# Mutating a nanobody against Conidiobolus coronatus thioredoxin

Target, thioredoxin from Conidiobolus coronatus: MIHEVTSEKEFNQTLQENETVIYDFSAEWCGPCRYIEPVVMELSEAYTDVKVYKLDVDKVSSVAESQRIRAMPTLKLYKNGQPVHEVIGPDQKAIENLFHN

Starting nanobody (VHH): DVQLQESGGGLVQAGGSLRLSCAASGSIDDILALGWWRQAPGKEREFVARIFWSGGIQLADSVKGRFTISIDSAENTLALQMNRLKPEDTAVYYCFALQGRRYWGQGTQVTVSS

Computed backbone of the complex, before any changes:
């Protein structure tokens, strides 16, 4: 189960507490977000050294703005609190590649 | 829409081997992972093995060292080699494909007698 982050404070805490983090930025109405949800779940279960979180851009808009989320889904890889790579759109193979960086 | 067809199930004595096959067809250009789950009567379906398009392989702890998963990409065929079978391996084995959603085959019965 992927934990949903619901505040900016929590977002910052997850990045401080974990070396390697992937965020799934999504919205409830986003069809492509739902399409890749099983993919992200499967990958999070396979690669347990990566902490995976989701964030609803409509619920935590301050984070969506500060992280410059332009389209959904966007998955961003953070290393030691810093954004390193991102995948914009429901590209399953590119999403898997995030788990290998 | 992905169609999956399992084969190779059957009855085998404990300690024996079986090789399961799964043929994938339909719209299969963007499959991210292929794998196997199994379900014994009255139990929940459980993960057995998966292989990602990148080559990443995961096996359930209960089958590590005994089962091997592989793909013949020219034939679009997934295989599960099952060695040193135990009665607790008795189950219906389902092939699955991950392409956005999960797709399931109809299953093939494996029965391991003591």
């Amino acid at each position: 189960m992927i934990h949903e982050v619901t505040s900016e404070k929590e977002f910052n805490q997850t990045l401080q507490e974990n070396e390697t983090v992937i965020y799934d930025f999504s919205a409830e109405w986003c069809g492509p977000c739902r399409y890749i949800e099983p993919v992200v779940m499967e990958l999070s279960e396979a690669y347990t050294d990566v902490k995976v979180y989701k964030l609803d851009v409509d619920k935590v808009s301050s984070v969506a703005e500060s992280q410059r989320i332009r389209a959904m889904p966007t998955l961003k890889l953070y290393k030691n609190g810093q954004p390193v790579h991102e995948v914009i759109g429901p590209d399953q193979k590119a999403i898997e590649n995030l788990f290998h960086n | 829409d992905v169609q999956l067809q399992e084969s190779g199930g059957g009855l085998v004595q404990a300690g024996g081997s079986l090789r399961l096959s799964c043929a994938a067809s339909g719209s299969i250009d963007d499959i991210l992972a292929l794998g196997w789950w199994r379900q014994a009567p009255g139990k929940e379906r459980e993960f057995v093995a998966r292989i990602f398009w990148s080559g990443g392989i995961q096996l359930a702890d209960s089958v590590k060292g005994r089962f091997t998963i592989s793909i013949d990409s020219a034939e679009n065929t997934l295989a599960l080699q099952m060695n040193r079978l135990k009665p607790e391996d008795t189950a219906v084995y389902y092939c699955f494909a991950l392409q956005g959603r999960r797709y399931w085959g109809q299953g093939t019965q494996v029965t391991v007698s003591s």

The site was mostly helical, covering target Y35 to Y47 and P90 to H100. It combined hydrophobic side chains such as I36, V39 and L43 with the acidic E42, E45 and E96 and the polar Q92 and K93. At the outset, the nanobody's CDR1 lay against the helix containing Q92 and K93, CDR2 spanned the two stretches, and CDR3 reached target P38, V39, E42 and Q92.

Numbering is sequential along each chain, with no antibody scheme applied. Every mutation is in the nanobody, and each variant was made from and compared with the incumbent, the best design at that point. Nothing was measured experimentally: all structures and binding effects are computational predictions.

## Q58N

Q58N, in CDR2, was disfavored by the calculation. The original glutamine rested against target A46, whereas the asparagine variant could not be placed reliably on the target. Asparagine keeps the amide but is one methylene shorter, so it may have lacked the reach in this setting. The starting design remained the incumbent.

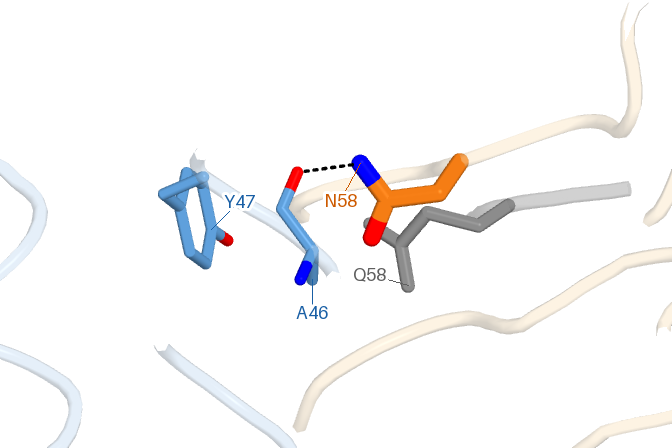
Q58N near target A46 and Y47, with the old side chain in gray, the new one in orange and target residues in blue. In every panel, a dashed line is a polar contact in that particular model; the discussion ignores those that don't recur across predictions.

## W53S/G56H

The CDR2 pair W53S/G56H made a far poorer predicted binder. Nanobody W53 had lain against target K93, while G56 only grazed target Y47. The variant had no dependable binding geometry, and this comparison alone could not separate the loss of a large ring from the addition of a histidine.

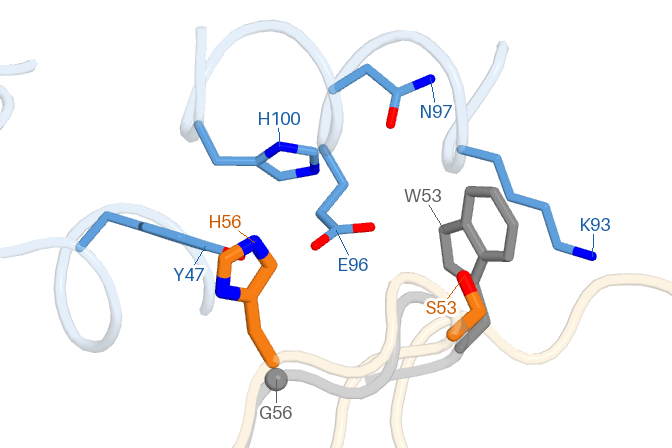
W53S/G56H with target Y47, K93, E96, N97 and H100.

## W53S

With W53S alone, predicted affinity was again much lower, and the model settled on no convincing complex. Removing the tryptophan was therefore enough to do the damage. An indole offers a broad surface to the long aliphatic stem of a lysine such as target K93, which a small, polar serine probably could not replace. W53 stayed.

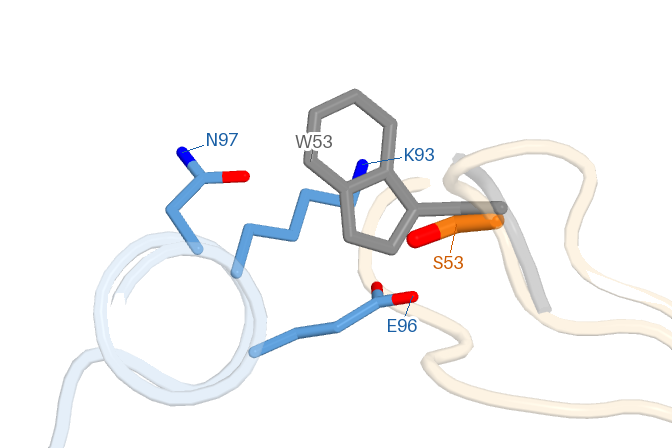
W53S laid onto the earlier design's pose, beside target K93, E96 and N97.

## I31L

I31L in CDR1 left predicted affinity essentially unchanged. Both isomers only brushed target K93, and elsewhere nanobody L98 lost its contact with target P38. A conservative swap at the rim of the interface apparently had little to act on, and it was not kept.

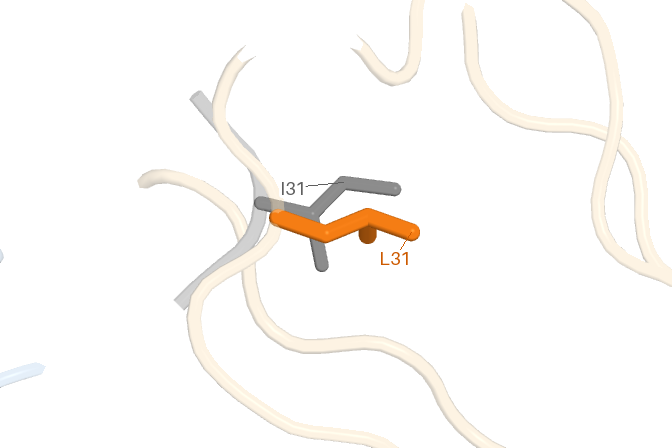
I31L, with no target residue near enough to be drawn.

## G56H/G100Y

The modelled interaction got stronger with G56H/G100Y, which replaced one glycine in CDR2 and one in CDR3. Where G56 had hardly reached target Y47, H56 packed against it and hydrogen-bonded to the backbone of target A46. Nanobody Y100 retained the glycine's backbone hydrogen bond to target Q92, laid its ring against Y35, I36 and Q92, and added a hydrogen bond to the backbone of P90.

The surroundings shifted too. The backbone of nanobody D29 bonded to target K93, and nanobody S54 gained a hydrogen bond to target Y47 and contact with target H100. Nanobody L32, R50 and L98 lost packing against target V39, E42 and P38, respectively.

Both new rings plausibly filled space that glycine had left empty, while offering a polar group to the target backbone. Neither mutation was tested alone, so the credit belongs to the pair. This variant became the incumbent.

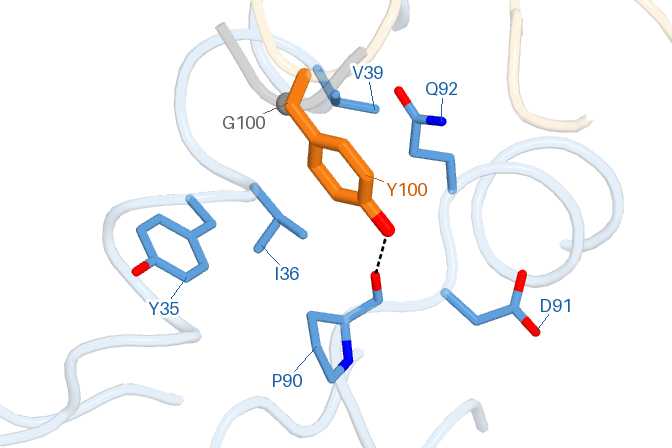
G100Y among target Y35, I36, V39, P90, D91 and Q92.

## Q99D

Q99D, in CDR3, was favored by the calculation and was carried forward. The glutamine had made only glancing contact with target Q92, but the aspartate formed a hydrogen bond with it. A carboxylate is a good acceptor for a glutamine amide, and the shorter side chain has less flexibility to lose on binding. Nanobody R50, F52 and F96 also gained packing against target E42, so some of the benefit may have come from a closer overall fit.

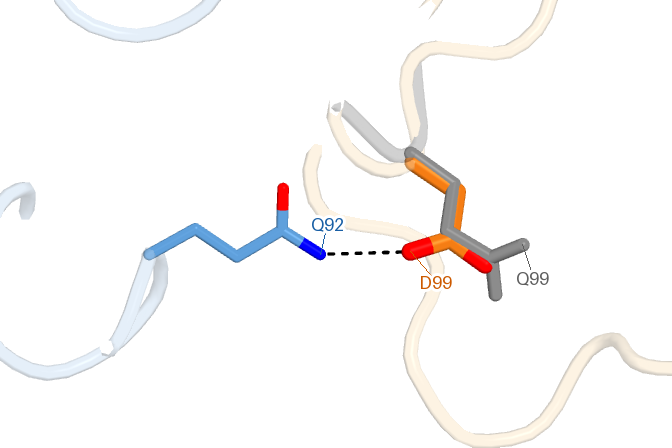
Q99D beside target Q92.

## F96K

Predicted affinity fell sharply with F96K, at the base of CDR3. The phenylalanine had packed against target E42, and the lysine formed a salt bridge with it instead. That looks attractive on paper, but E42 already had nanobody R50 and R102 as partners. A third positive charge may have added little while costing desolvation and the support of an aromatic ring. F96 was retained.

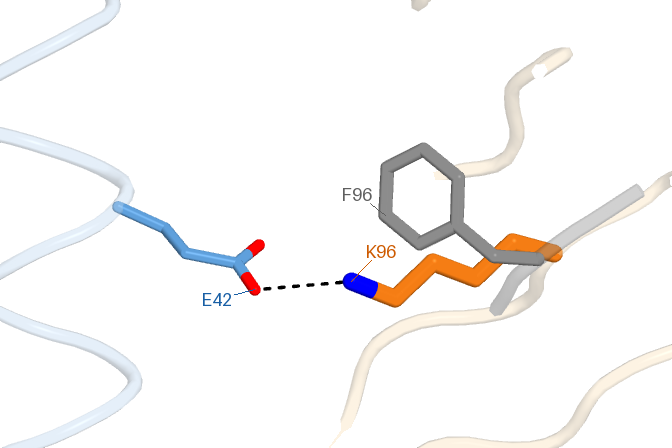
F96K next to target E42.

## F52Y

F52Y in CDR2 was far inferior by the score. The phenylalanine sat among target E42, L43, A46 and E96; the tyrosine kept the last three and exchanged E42 for Y47. Nanobody W53 gained a hydrogen bond to target E96, and Q58 moved its hydrogen bond from the backbone of target E45 to that of A46. Meanwhile, nanobody H56 lost its bond to that same A46 backbone, and R50 lost packing against target E42.

The extra hydroxyl seems to have nudged the loop out of position, although these exchanges do not fully explain so large a drop. The mutation was discarded.

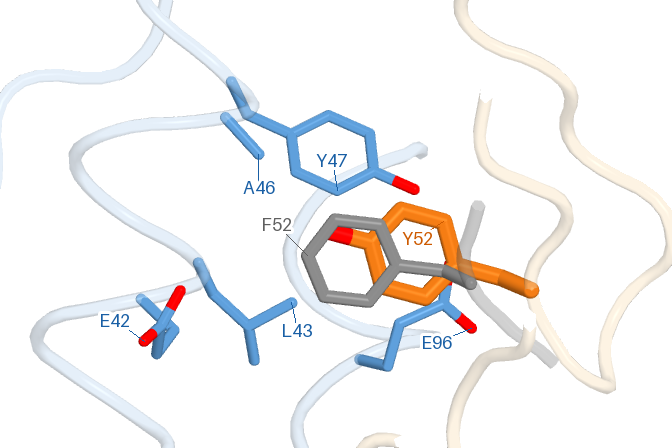
F52Y surrounded by target E42, L43, A46, Y47 and E96.

## R50H

The calculation strongly disfavored R50H, at the start of CDR2. In the incumbent, the arginine packed against target E42 and formed salt bridges with both E42 and E45. With histidine, no trustworthy pose emerged. Being shorter and mostly neutral at physiological pH, it was probably a poor partner for these two acids.

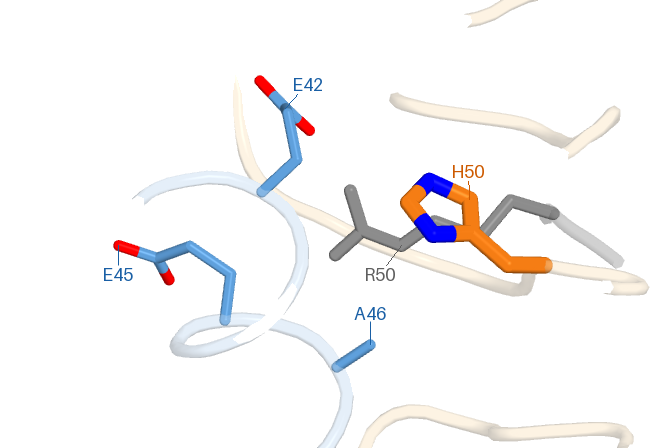
R50H facing target E42, E45 and A46.

## R50Y

R50Y also gave a much poorer predicted binder, with its position on the target unresolved. Tyrosine supplies bulk and a hydrogen-bond donor, but cannot reproduce the arginine's salt bridges to target E42 and E45. Together with the histidine result, this suggested a need for a long, positively charged side chain. R50 stayed.

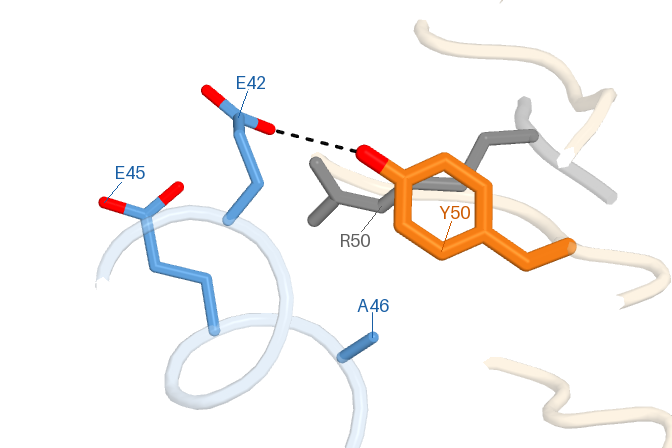
R50Y with target E42, E45 and A46.

## R50H/S54W

Combining two CDR2 mutations in R50H/S54W left the modelled interaction far weaker. Besides removing the arginine, it replaced a serine that hydrogen-bonded to target Y47 and E96, the latter through both side chain and backbone. No reliable complex was obtained. Since R50H had already done this by itself, the variant showed only that S54W did not rescue it.

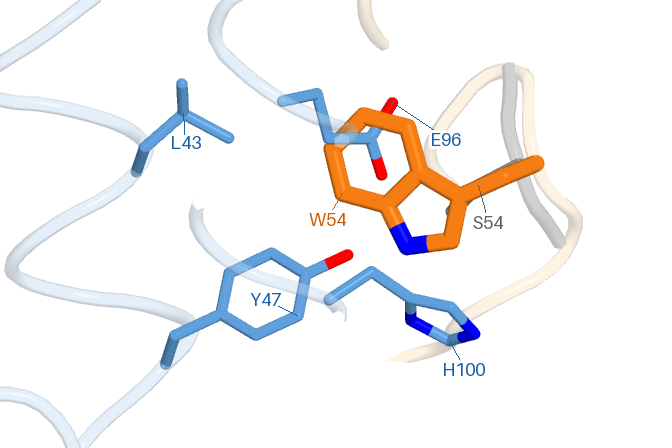
S54W laid onto the earlier design's pose, near target L43, Y47, E96 and H100.

## F52S

For F52S, predicted affinity was far below the incumbent's. Serine is too small to cover the surface that the CDR2 phenylalanine occupied between target E42, L43, A46 and E96, and the variant had no well-defined binding mode. With both tyrosine and serine disfavored, this spot appeared to want a closely fitting, nonpolar ring.

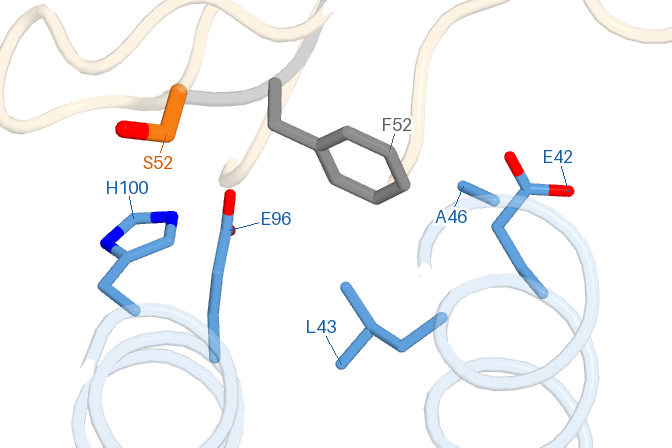
F52S with target E42, L43, A46, E96 and H100.

## R50P/D99E

R50P/D99E, spanning CDR2 and CDR3, was heavily disfavored by the calculation. It removed the arginine that paired with target E42 and E45, and lengthened the acid that bonded to target Q92. The resulting pose was too uncertain to interpret. The earlier substitutions at position 50 make R50P the likelier cause, and proline can also distort a β-strand, but neither mutation was isolated.

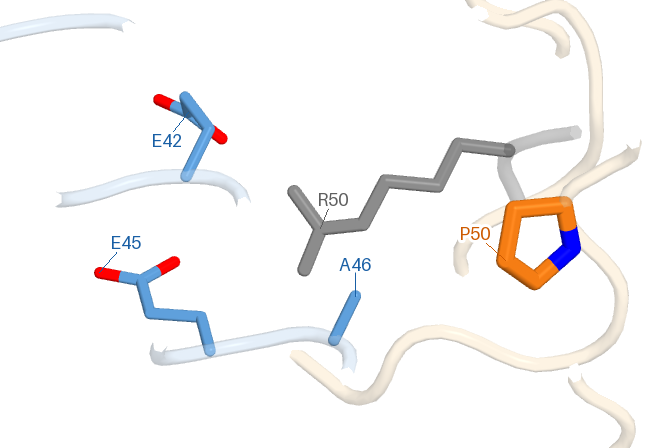
R50P near target E42, E45 and A46.

## D29Q

D29Q in CDR1 scored about level with the incumbent and was not adopted. Aspartate and glutamine made the same hydrogen bond to target K93 through their own backbone, which probably explains why removing the charge mattered so little.

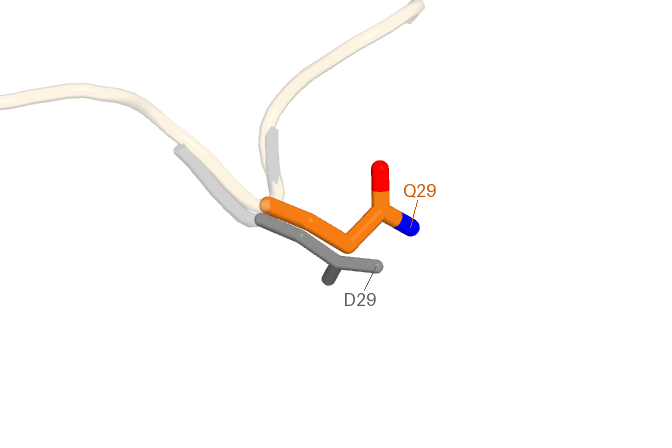
D29Q, with no target residue within drawing distance.

## Q58N

Made on the incumbent carrying G56H/Q99D/G100Y, Q58N gave a better predicted binder and was kept. The CDR2 glutamine had packed against target A46 and hydrogen-bonded to the backbone of E45. Asparagine preserved the packing and bonded to the backbone of A46 instead.

The same mutation had been disfavored in the starting design, so length alone could not account for its effect. The intervening mutations, perhaps the nearby H56, may have positioned the loop to suit a shorter amide.

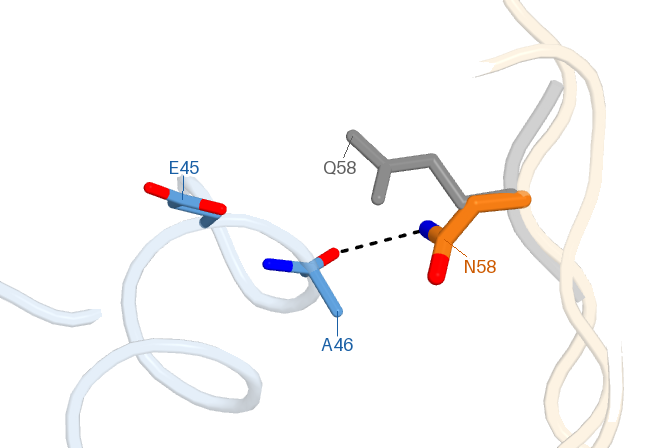
Q58N beside target E45 and A46.

## S54D

The modelled interaction became much weaker with S54D in CDR2. Serine had hydrogen-bonded to target E96, whereas aspartate put a negative charge next to that glutamate. A new hydrogen bond to target H100 did not compensate, most likely because a donor had been traded for charge repulsion. S54 was retained.

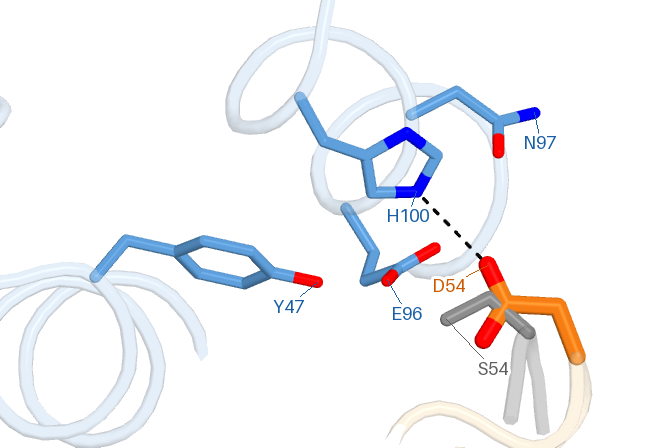
S54D with target Y47, E96, N97 and H100.

## The final design and what the target wants

The best design carried G56H/Q58N/Q99D/G100Y. It was far superior to the start by the score, though its predicted interface was only moderately confident.

Final nanobody: DVQLQESGGGLVQAGGSLRLSCAASGSIDDILALGWWRQAPGKEREFVARIFWSGHINLADSVKGRFTISIDSAENTLALQMNRLKPEDTAVYYCFALDYRRYWGQGTQVTVSS

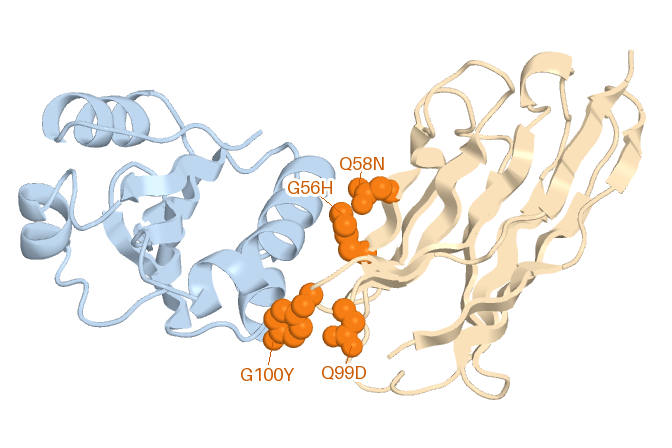
The whole final complex, with the target in pale blue, the nanobody in pale orange and side chains that differ from the start as orange spheres.

The predictions favor a CDR2 core with a long cation, R50, at target E42; a nonpolar ring, F52, against target L43 and A46; a large aromatic, W53, on target K93; and a small neutral donor, S54, at target E96. They also favor keeping phenylalanine at nanobody position 96, with R102 supplying a second salt bridge to target E42.

Around that core, they favor H56 against target Y47 together with Y100 against target Y35, I36 and P90, plus the acceptor D99 at target Q92. N58 at the target A46 backbone was preferred only with those mutations in place. Nanobody positions 29 and 31 were indifferent to the substitutions tried.

The calculations argue against removing the charge at nanobody position 50, shrinking 52 or 53, adding a hydroxyl at 52, or placing an acid beside target E96. They also argue against trading nanobody F96 for lysine, even though that draws another salt bridge to target E42.